# Changing a nanobody at its interface with thioredoxin

The target was thioredoxin from Pseudomonadota: MDYQDNIQEINDNDFNIVVLQSKSPVLVDFWAEWCSPCKSMIPILQDISKKYVKKLKLVKINIEKNAIIQEKYLIRSIPTLLLFFNQNLLGTKIGVSSQKELEFFIDSYLKKL

The starting nanobody, numbered sequentially along the chain: QVQLQESGGGTVQPGGSLKLSCSAAPESFKKFKIAGWFRQAPGQEREFVAGIVISGGSAYYADSVKGRFTISRDNAMNAVYLQMNSVKAEDTAVYYCAANGKYASLRREKWYDYWGQGTQVTVSS

The predicted pose of the binder on its target:
């Protein structure tokens, strides 16, 4: 399997098309380059992207480069993960998560769909 | 209540240097994750100058001050500093220290919970 699972970086202008208009649930990672806890989650998020490849889209948004979406959803700390589906915010996970914690969070919302 | 206290403001000639200090009580300072300096000239919006991650000391600067100003922190002294070198007339402003107990944007003032009263810096020939 030679497939790259890099999480797509999006900006404020991409959010409506990539996240809100997505036909799949979208997990949005709010991060910054200076945020060591955010960077510690990169391997976990890459594994999640692979595990949920047909069930969930993962994207990331750098809060230092993109203010509009951060302000709209009141992201007051990072890392923060938002889960969207069908134009709605389904759930929020604040802070560093283990892979098991994140899978539980995702699965709890996906099974309601 | 967290209180930040700035000091070191004053009048300086163009090309000169000035060092601003910002301190807090030890029990407050040890909770900070980020700190920064902002400034406001008369009739202008407050703008970002420099920010620092307290634990690692990584620093970030506005383009207008990069290479001239240095932000630092001294955790033993519970303080954050702004060393201002090669100052210009456009650096004239009230300088505010800010801090936050969570990791949030370094560059945007709305994400800082704690603020000092400000200290005036005037660059005049």
């Amino acid at each position: 399997m030679d497939y790259q699972d890099n999480i797509q970086e999006i900006n404020d202008n991409d959010f409506n098309i990539v996240v809100l208009q997505s036909k799949s649930p979208v997990l949005v990672d709010f991060w910054a380059e200076w945020c060591s806890p955010c960077k510690s989650m990169i391997p976990i998020l890459q594994d999640i992207s692979k595990k949920y490849v047909k069930k969930l889209k993962l994207v990331k948004i750098n809060i230092e480069k993109n203010a509009i979406i951060q302000e709209k959803y009141l992201i007051r700390s990072i890392p923060t993960l938002l889960l969207f589906f069908n134009q709605n915010l389904l759930g929020t996970k604040i802070g560093v998560s283990s892979q098991k914690e994140l899978e539980f969070f995702i699965d709890s919302y996906l099974k309601k769909l | 209540q967290v209180q930040l206290q700035e000091s070191g403001g004053g009048t300086v000639q163009p090309g000169g240097s000035l060092k601003l200090s910002c301190s807090a009580a030890p029990e407050s300072f040890k909770k900070f994750k980020i700190a920064g300096w902002f400034r406001q000239a008369p009739g202008q919006e407050r703008e970002f100058v420099a920010g620092i991650v307290i634990s690692g000391g990584s620093a970030y600067y506005a383009d207008s001050v990069k290479g001239r100003f240095t932000i630092s922190r001294d955790n033993a002294m519970n303080a954050v500093y702004l060393q201002m070198n090669s100052v210009k007339a456009e650096d004239t402003a009230v300088y505010y220290c800010a801090a936050n107990g969570k990791y949030a944007s370094l560059r945007r003032e709305k994400w800082y919970d704690y603020w000092g009263q400000g200290t005036q810096v005037t660059v005049s020939s």

All structures here, and every gain, loss or tie, were computed rather than measured.

## 1. p.Tyr103Val

Tyr103, in the binder's CDR3, lay against the target's Trp34 and Pro37 and formed a backbone-to-backbone hydrogen bond with target Ile78. Valine was predicted to be harmful, and no reliable pose emerged. Its branching close to the main chain may have disturbed that hydrogen bond.

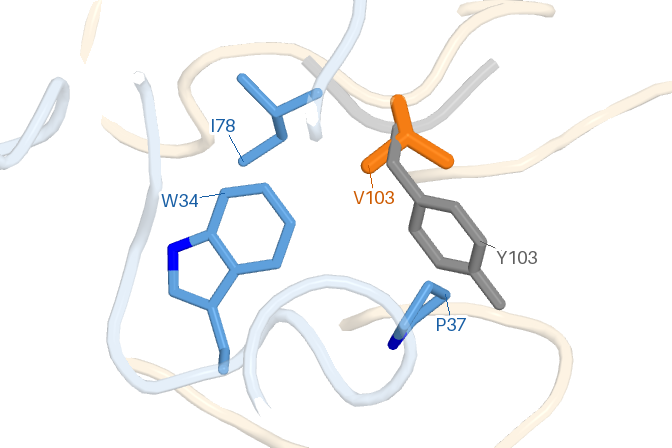
p.Tyr103Val near target Trp34, Pro37 and Ile78, with the old side chain gray, the new one orange and the target's residues blue. The close-ups each come from a single predicted structure, whose polar contacts are dashed; the description keeps to bonds found in a majority of the models.

## 2. p.Ser105Phe

Ser105 in CDR3 hydrogen-bonded to target Glu64. With phenylalanine, computed binding went down and the binder's placement became uncertain. The ring was probably a poor substitute for a small hydroxyl donor beside a carboxylate.

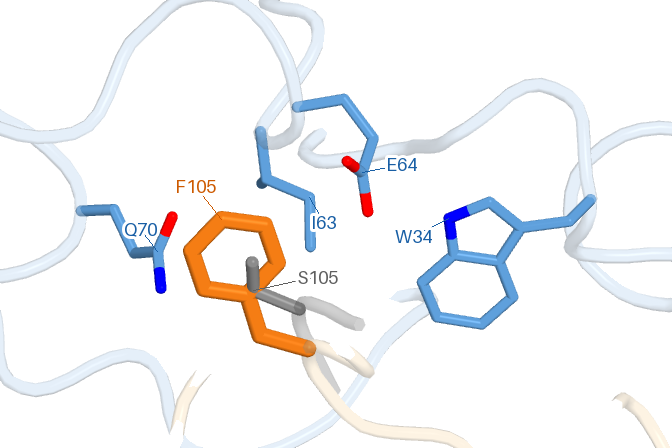
p.Ser105Phe with target Trp34, Ile63, Glu64 and Gln70.

## 3. p.Ala104Ser/p.Trp111Met

In CDR3, Ala104 only brushed target Trp34, Ile63, Glu64 and Arg76, while Trp111 rested on target Gln70, Leu74, Ile75 and Arg76. The pair was predicted to be harmless but offered no gain, so it was dropped. Serine kept alanine's light contacts, and methionine merely grazed Gln70, Ile75 and Arg76. Either the lost packing mattered little or serine offset it.

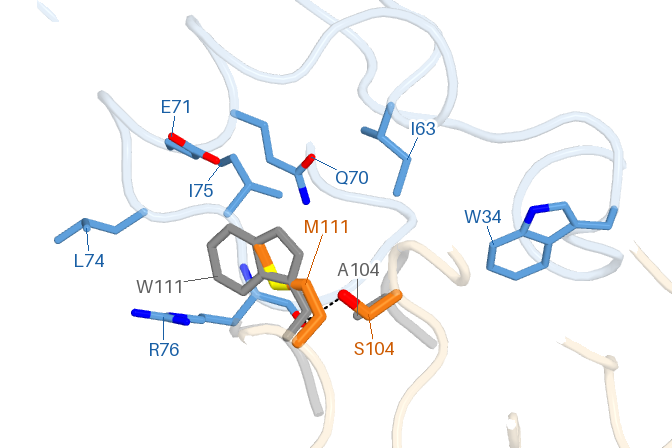
p.Ala104Ser/p.Trp111Met with target residues including Trp34, Gln70, Leu74 and Arg76.

## 4. p.Tyr60Phe/p.Ala104Ser

Tyr60 in CDR2 leaned on target Trp34, and Ala104 sat loosely among target Trp34, Ile63, Glu64 and Arg76. This design was predicted to bind better and became the baseline. Phe60 still met Trp34, suggesting that the tyrosine hydroxyl was dispensable, and Ser104 still touched lightly. The contacts did not explain the gain, and neither change was tested alone.

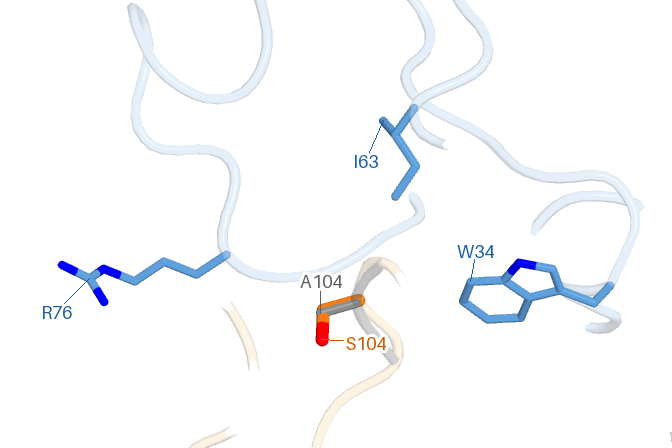
p.Ala104Ser beside target Trp34, Ile63 and Arg76.

## 5. p.Lys110Arg

Lys110 in CDR3 hardly reached target Glu71. Arginine was predicted to stabilize the complex and was carried forward. It formed a salt bridge with this helical glutamate, although it also came near the positive charge of target Arg76. Its longer reach and broad guanidinium group probably made the attraction worth that repulsion.

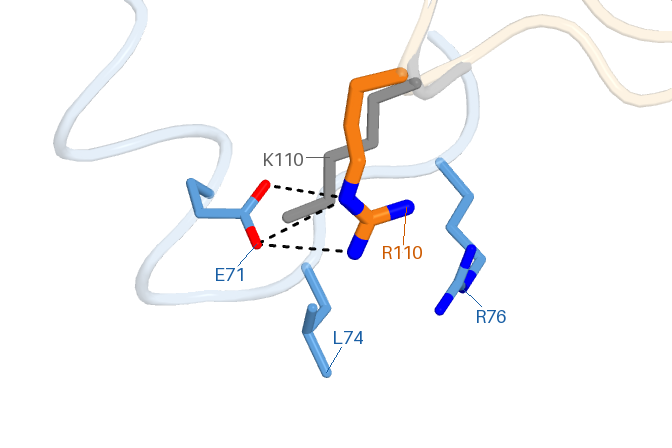
p.Lys110Arg with target Glu71, Leu74 and Arg76.

## 6. p.Tyr103Asn

Binder Tyr103 still covered target Trp34 and Pro37 and paired with the Ile78 backbone. Asparagine left computed binding about level, and the baseline stayed. It lost Pro37 but retained Trp34 and the hydrogen bond. An aromatic ring thus seemed optional, provided the replacement suited the local backbone.

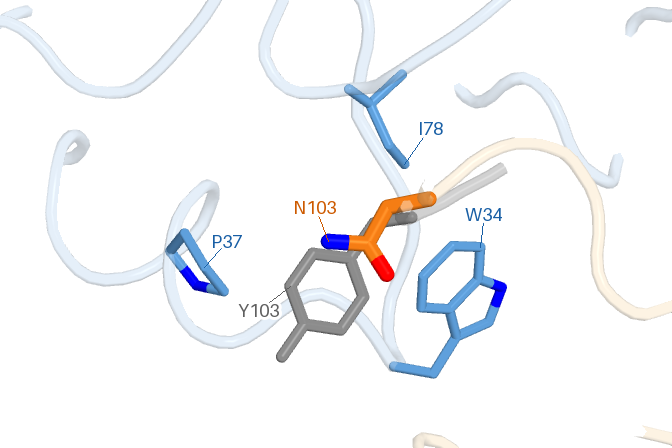
p.Tyr103Asn next to target Trp34, Pro37 and Ile78.

## 7. p.Arg110Gln

Binder Arg110 formed the salt bridge to target Glu71, close to target Arg76. Glutamine was computed to be strongly unfavorable. It managed only a neutral hydrogen bond to Glu71. Elsewhere, binder Arg107 gained a salt bridge to target Glu64, while binder Ser105 lost its bond to that residue. Together with the lysine result, this suggested that position 110 benefited from both charge and reach.

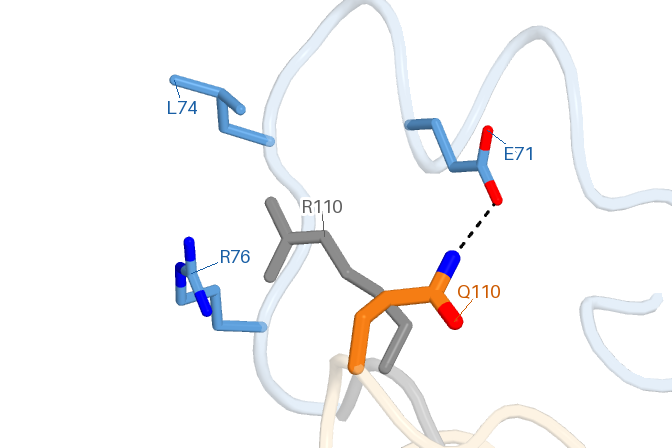
p.Arg110Gln with target Glu71, Leu74 and Arg76.

## 8. p.Leu106Phe

Leu106 in CDR3 nestled against target Trp34, and its backbone hydrogen-bonded to target Glu64. Computed binding went down sharply with phenylalanine, leaving no dependable pose. Both side chains are hydrophobic, so the larger, flatter shape was the likely problem.

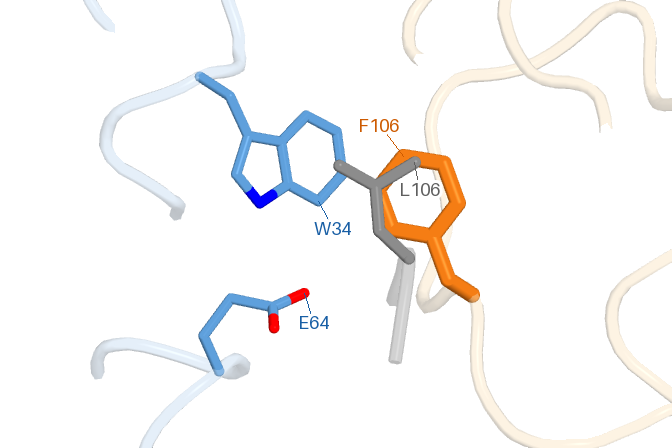
p.Leu106Phe near target Trp34 and Glu64.

## 9. p.Ser104Ile

Binder Ser104 made only glancing contact with target Trp34, Ile63, Glu64 and Arg76. Isoleucine was predicted to destabilize the complex severely, and the model could not settle on a pose. Those light contacts probably marked a tight space with room for only a small residue.

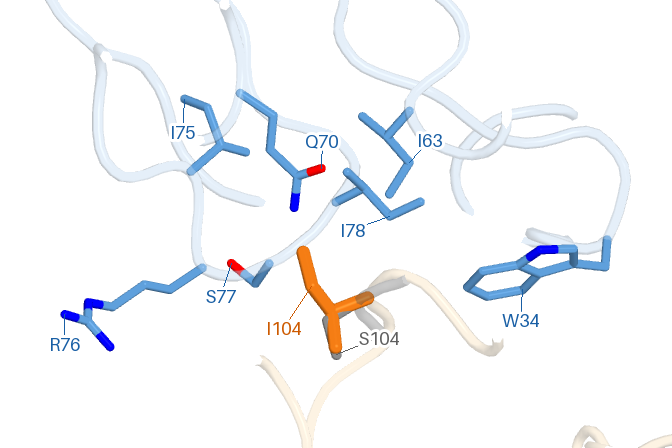
p.Ser104Ile among target residues including Trp34, Ile63, Arg76 and Ile78.

## 10. p.Lys102Glu/p.Arg110Val

Lys102 in CDR3 lay against target Ser77, and binder Arg110 paired with target Glu71. The design was predicted to bind much worse and had no trustworthy pose. Losing the salt bridge could have been enough, given the glutamine result, so the effect of reversing the charge at 102 remained unknown.

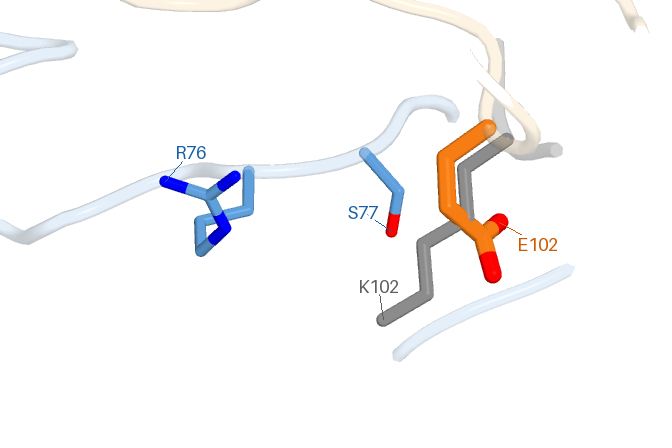
p.Lys102Glu beside target Arg76 and Ser77.

## 11. p.Tyr103Leu

Binder Tyr103 contacted target Trp34, Pro37 and the Ile78 backbone. Leucine was computed to be unfavorable. It preserved all three contacts, but binder Lys102 now sat near the like-charged target Arg76, and binder Trp111 lost target Leu74. A small shift of the loop may have been responsible. Across this position, the flat-ended tyrosine and asparagine fared better than the branched aliphatic residues.

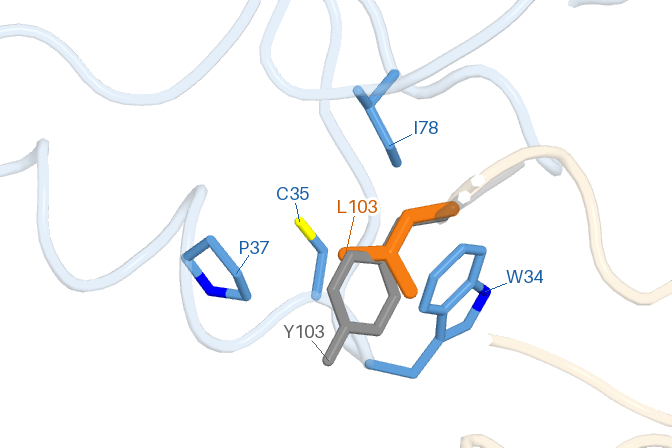
p.Tyr103Leu with target Trp34, Cys35, Pro37 and Ile78.

## 12. p.Leu106Gly/p.Arg108Ser

Binder Leu106 touched target Trp34 and Glu64. Arg108, also in CDR3, hydrogen-bonded to target Gln70 and the backbones of Ile63 and Glu64, and lay across Ala67. The pair was predicted to be very harmful, with no convincing pose. Shortening both presumably removed hydrophobic packing and several hydrogen bonds at once, though the cost could not be divided between them.

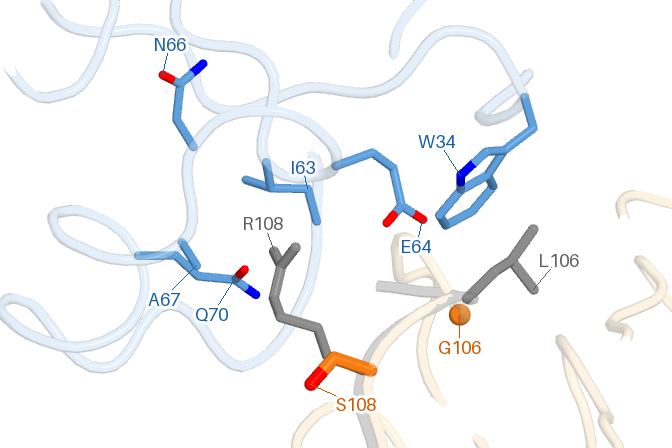
p.Leu106Gly/p.Arg108Ser laid onto the earlier design's pose, with target residues including Trp34, Ile63, Glu64, Ala67 and Gln70.

## 13. p.Ile34Phe

The binder's Ile34, in CDR1, touched the target's Trp34. Phenylalanine sent computed binding steeply down, and the binding mode became unclear. Extra bulk may have crowded the tryptophan or the binder loops around it.

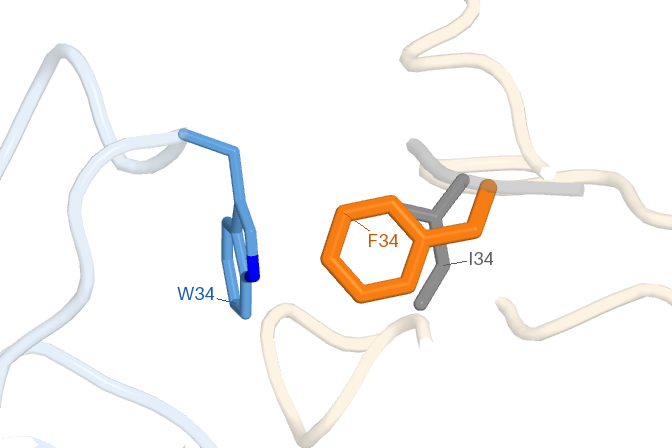
p.Ile34Phe in the binder beside the target's Trp34.

## 14. p.Leu106Lys

Binder Leu106 again started against target Trp34, with its backbone bonded to target Glu64. Lysine was predicted to bind far worse, and no pose could be trusted. Despite the nearby glutamate, a charged, flexible chain apparently could not replace leucine's compact hydrophobic fit, which phenylalanine had also failed to match.

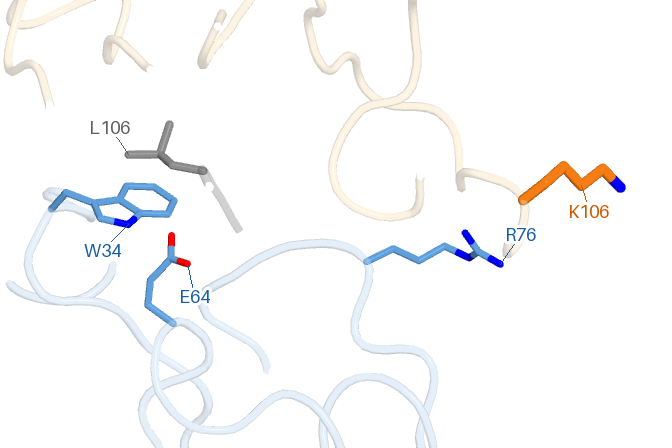
p.Leu106Lys laid onto the earlier design's pose, with target Trp34, Glu64 and Arg76.

## 15. p.Phe32Leu/p.Gly56Ser

Neither Phe32 in CDR1 nor Gly56 in CDR2 had a consistent contact with the target. Together the changes were predicted to be helpful, and both entered the baseline. The new residues made no lasting contact either. An effect on loop shape was possible, but the contacts offered no explanation and neither change could be credited alone.

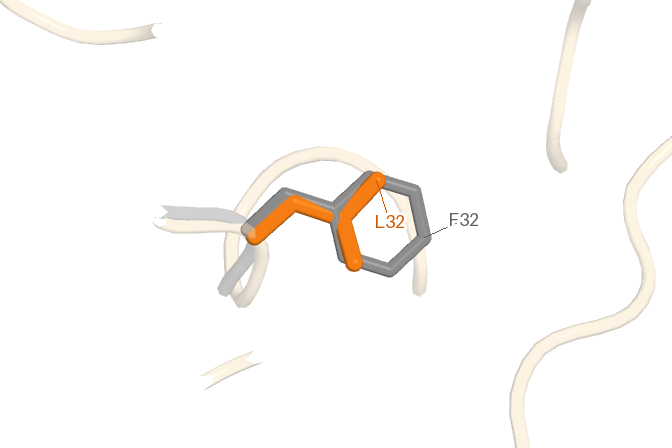
p.Phe32Leu, with no target residue close enough to be drawn.

## 16. p.Glu109Ala

Glu109 in CDR3 had no persistent target contact. Computed binding went up with alanine, which was kept. Ala109 also stayed clear of the target, but binder Arg108 regained a hydrogen bond to target Gln70 seen in an earlier baseline. Removing a negative charge between two arginines may have freed them to engage this acidic stretch of the target.

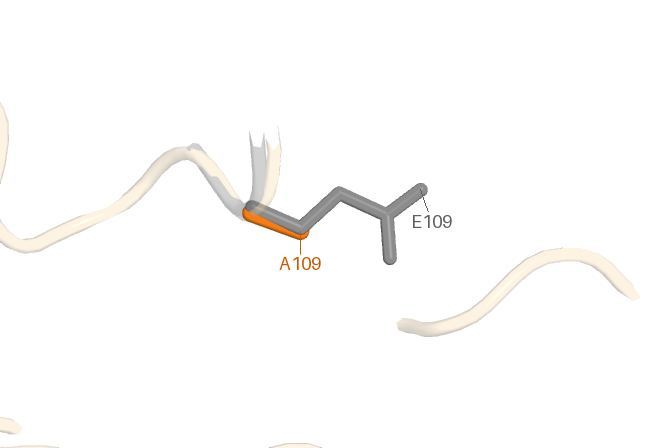
p.Glu109Ala, with no target residue near enough to appear.

## 17. p.Ser104Leu/p.Arg108Lys

In this baseline, binder Ser104 hydrogen-bonded to the backbone of target Arg76. Binder Arg108 bonded to target Ile63, Glu64 and Gln70 and rested on Ala67. The pair was predicted to destabilize the complex greatly and gave no reliable pose. Leucine probably crowded the site, as isoleucine seemed to, and lysine may have been unable to sustain arginine's network. Their separate effects were unresolved.

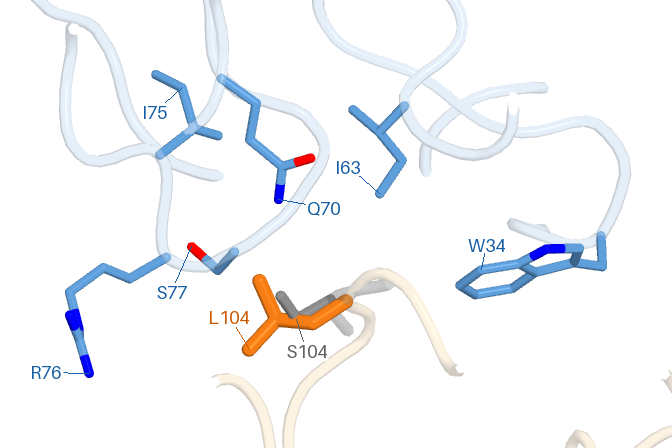
p.Ser104Leu among target residues including Trp34, Ile63, Gln70 and Arg76.

## The best design and what the target wants

Design 16 was the best overall, with a confidently modelled interface and far better predicted binding than the start. It carried p.Phe32Leu/p.Gly56Ser/p.Tyr60Phe/p.Ala104Ser/p.Glu109Ala/p.Lys110Arg.

Its sequence was: QVQLQESGGGTVQPGGSLKLSCSAAPESFKKLKIAGWFRQAPGQEREFVAGIVISSGSAFYADSVKGRFTISRDNAMNAVYLQMNSVKAEDTAVYYCAANGKYSSLRRARWYDYWGQGTQVTVSS

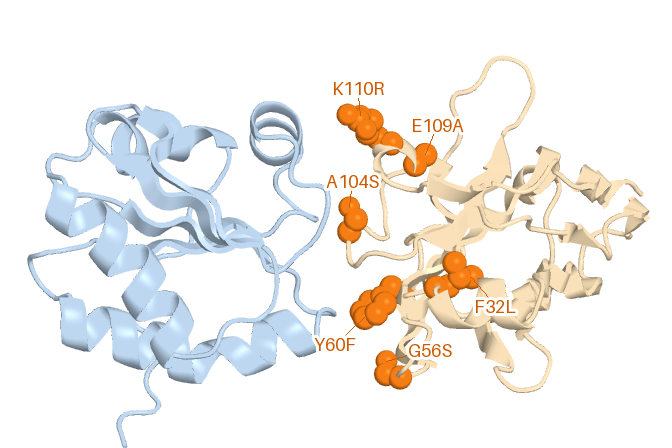
The whole final complex, with the target pale blue, the binder pale orange and side chains that differ from the start as orange spheres.

The predictions favored a hydrophobic cradle for target Trp34, built from binder Ile34, Val53, Phe60, Tyr103 and Leu106. Fit mattered: phenylalanine at 34 or 106 and lysine at 106 were very costly. Position 103, whose backbone paired with target Ile78, accepted tyrosine or asparagine but did worse with valine or leucine.

On the polar side, they favored a small residue at binder position 104, serine at 105 facing target Glu64, and arginine at 110 reaching target Glu71, with alanine preferred over glutamate at 109. Binder Arg108 tied together target Ile63, Glu64, Ala67 and Gln70, and Trp111 covered target Gln70, Glu71, Leu74 and Arg76, although neither was changed alone. The main things to avoid, by these predictions, were bulk at 104 or 105, reshaping the residues at 34 and 106, and giving up the salt bridge to Glu71.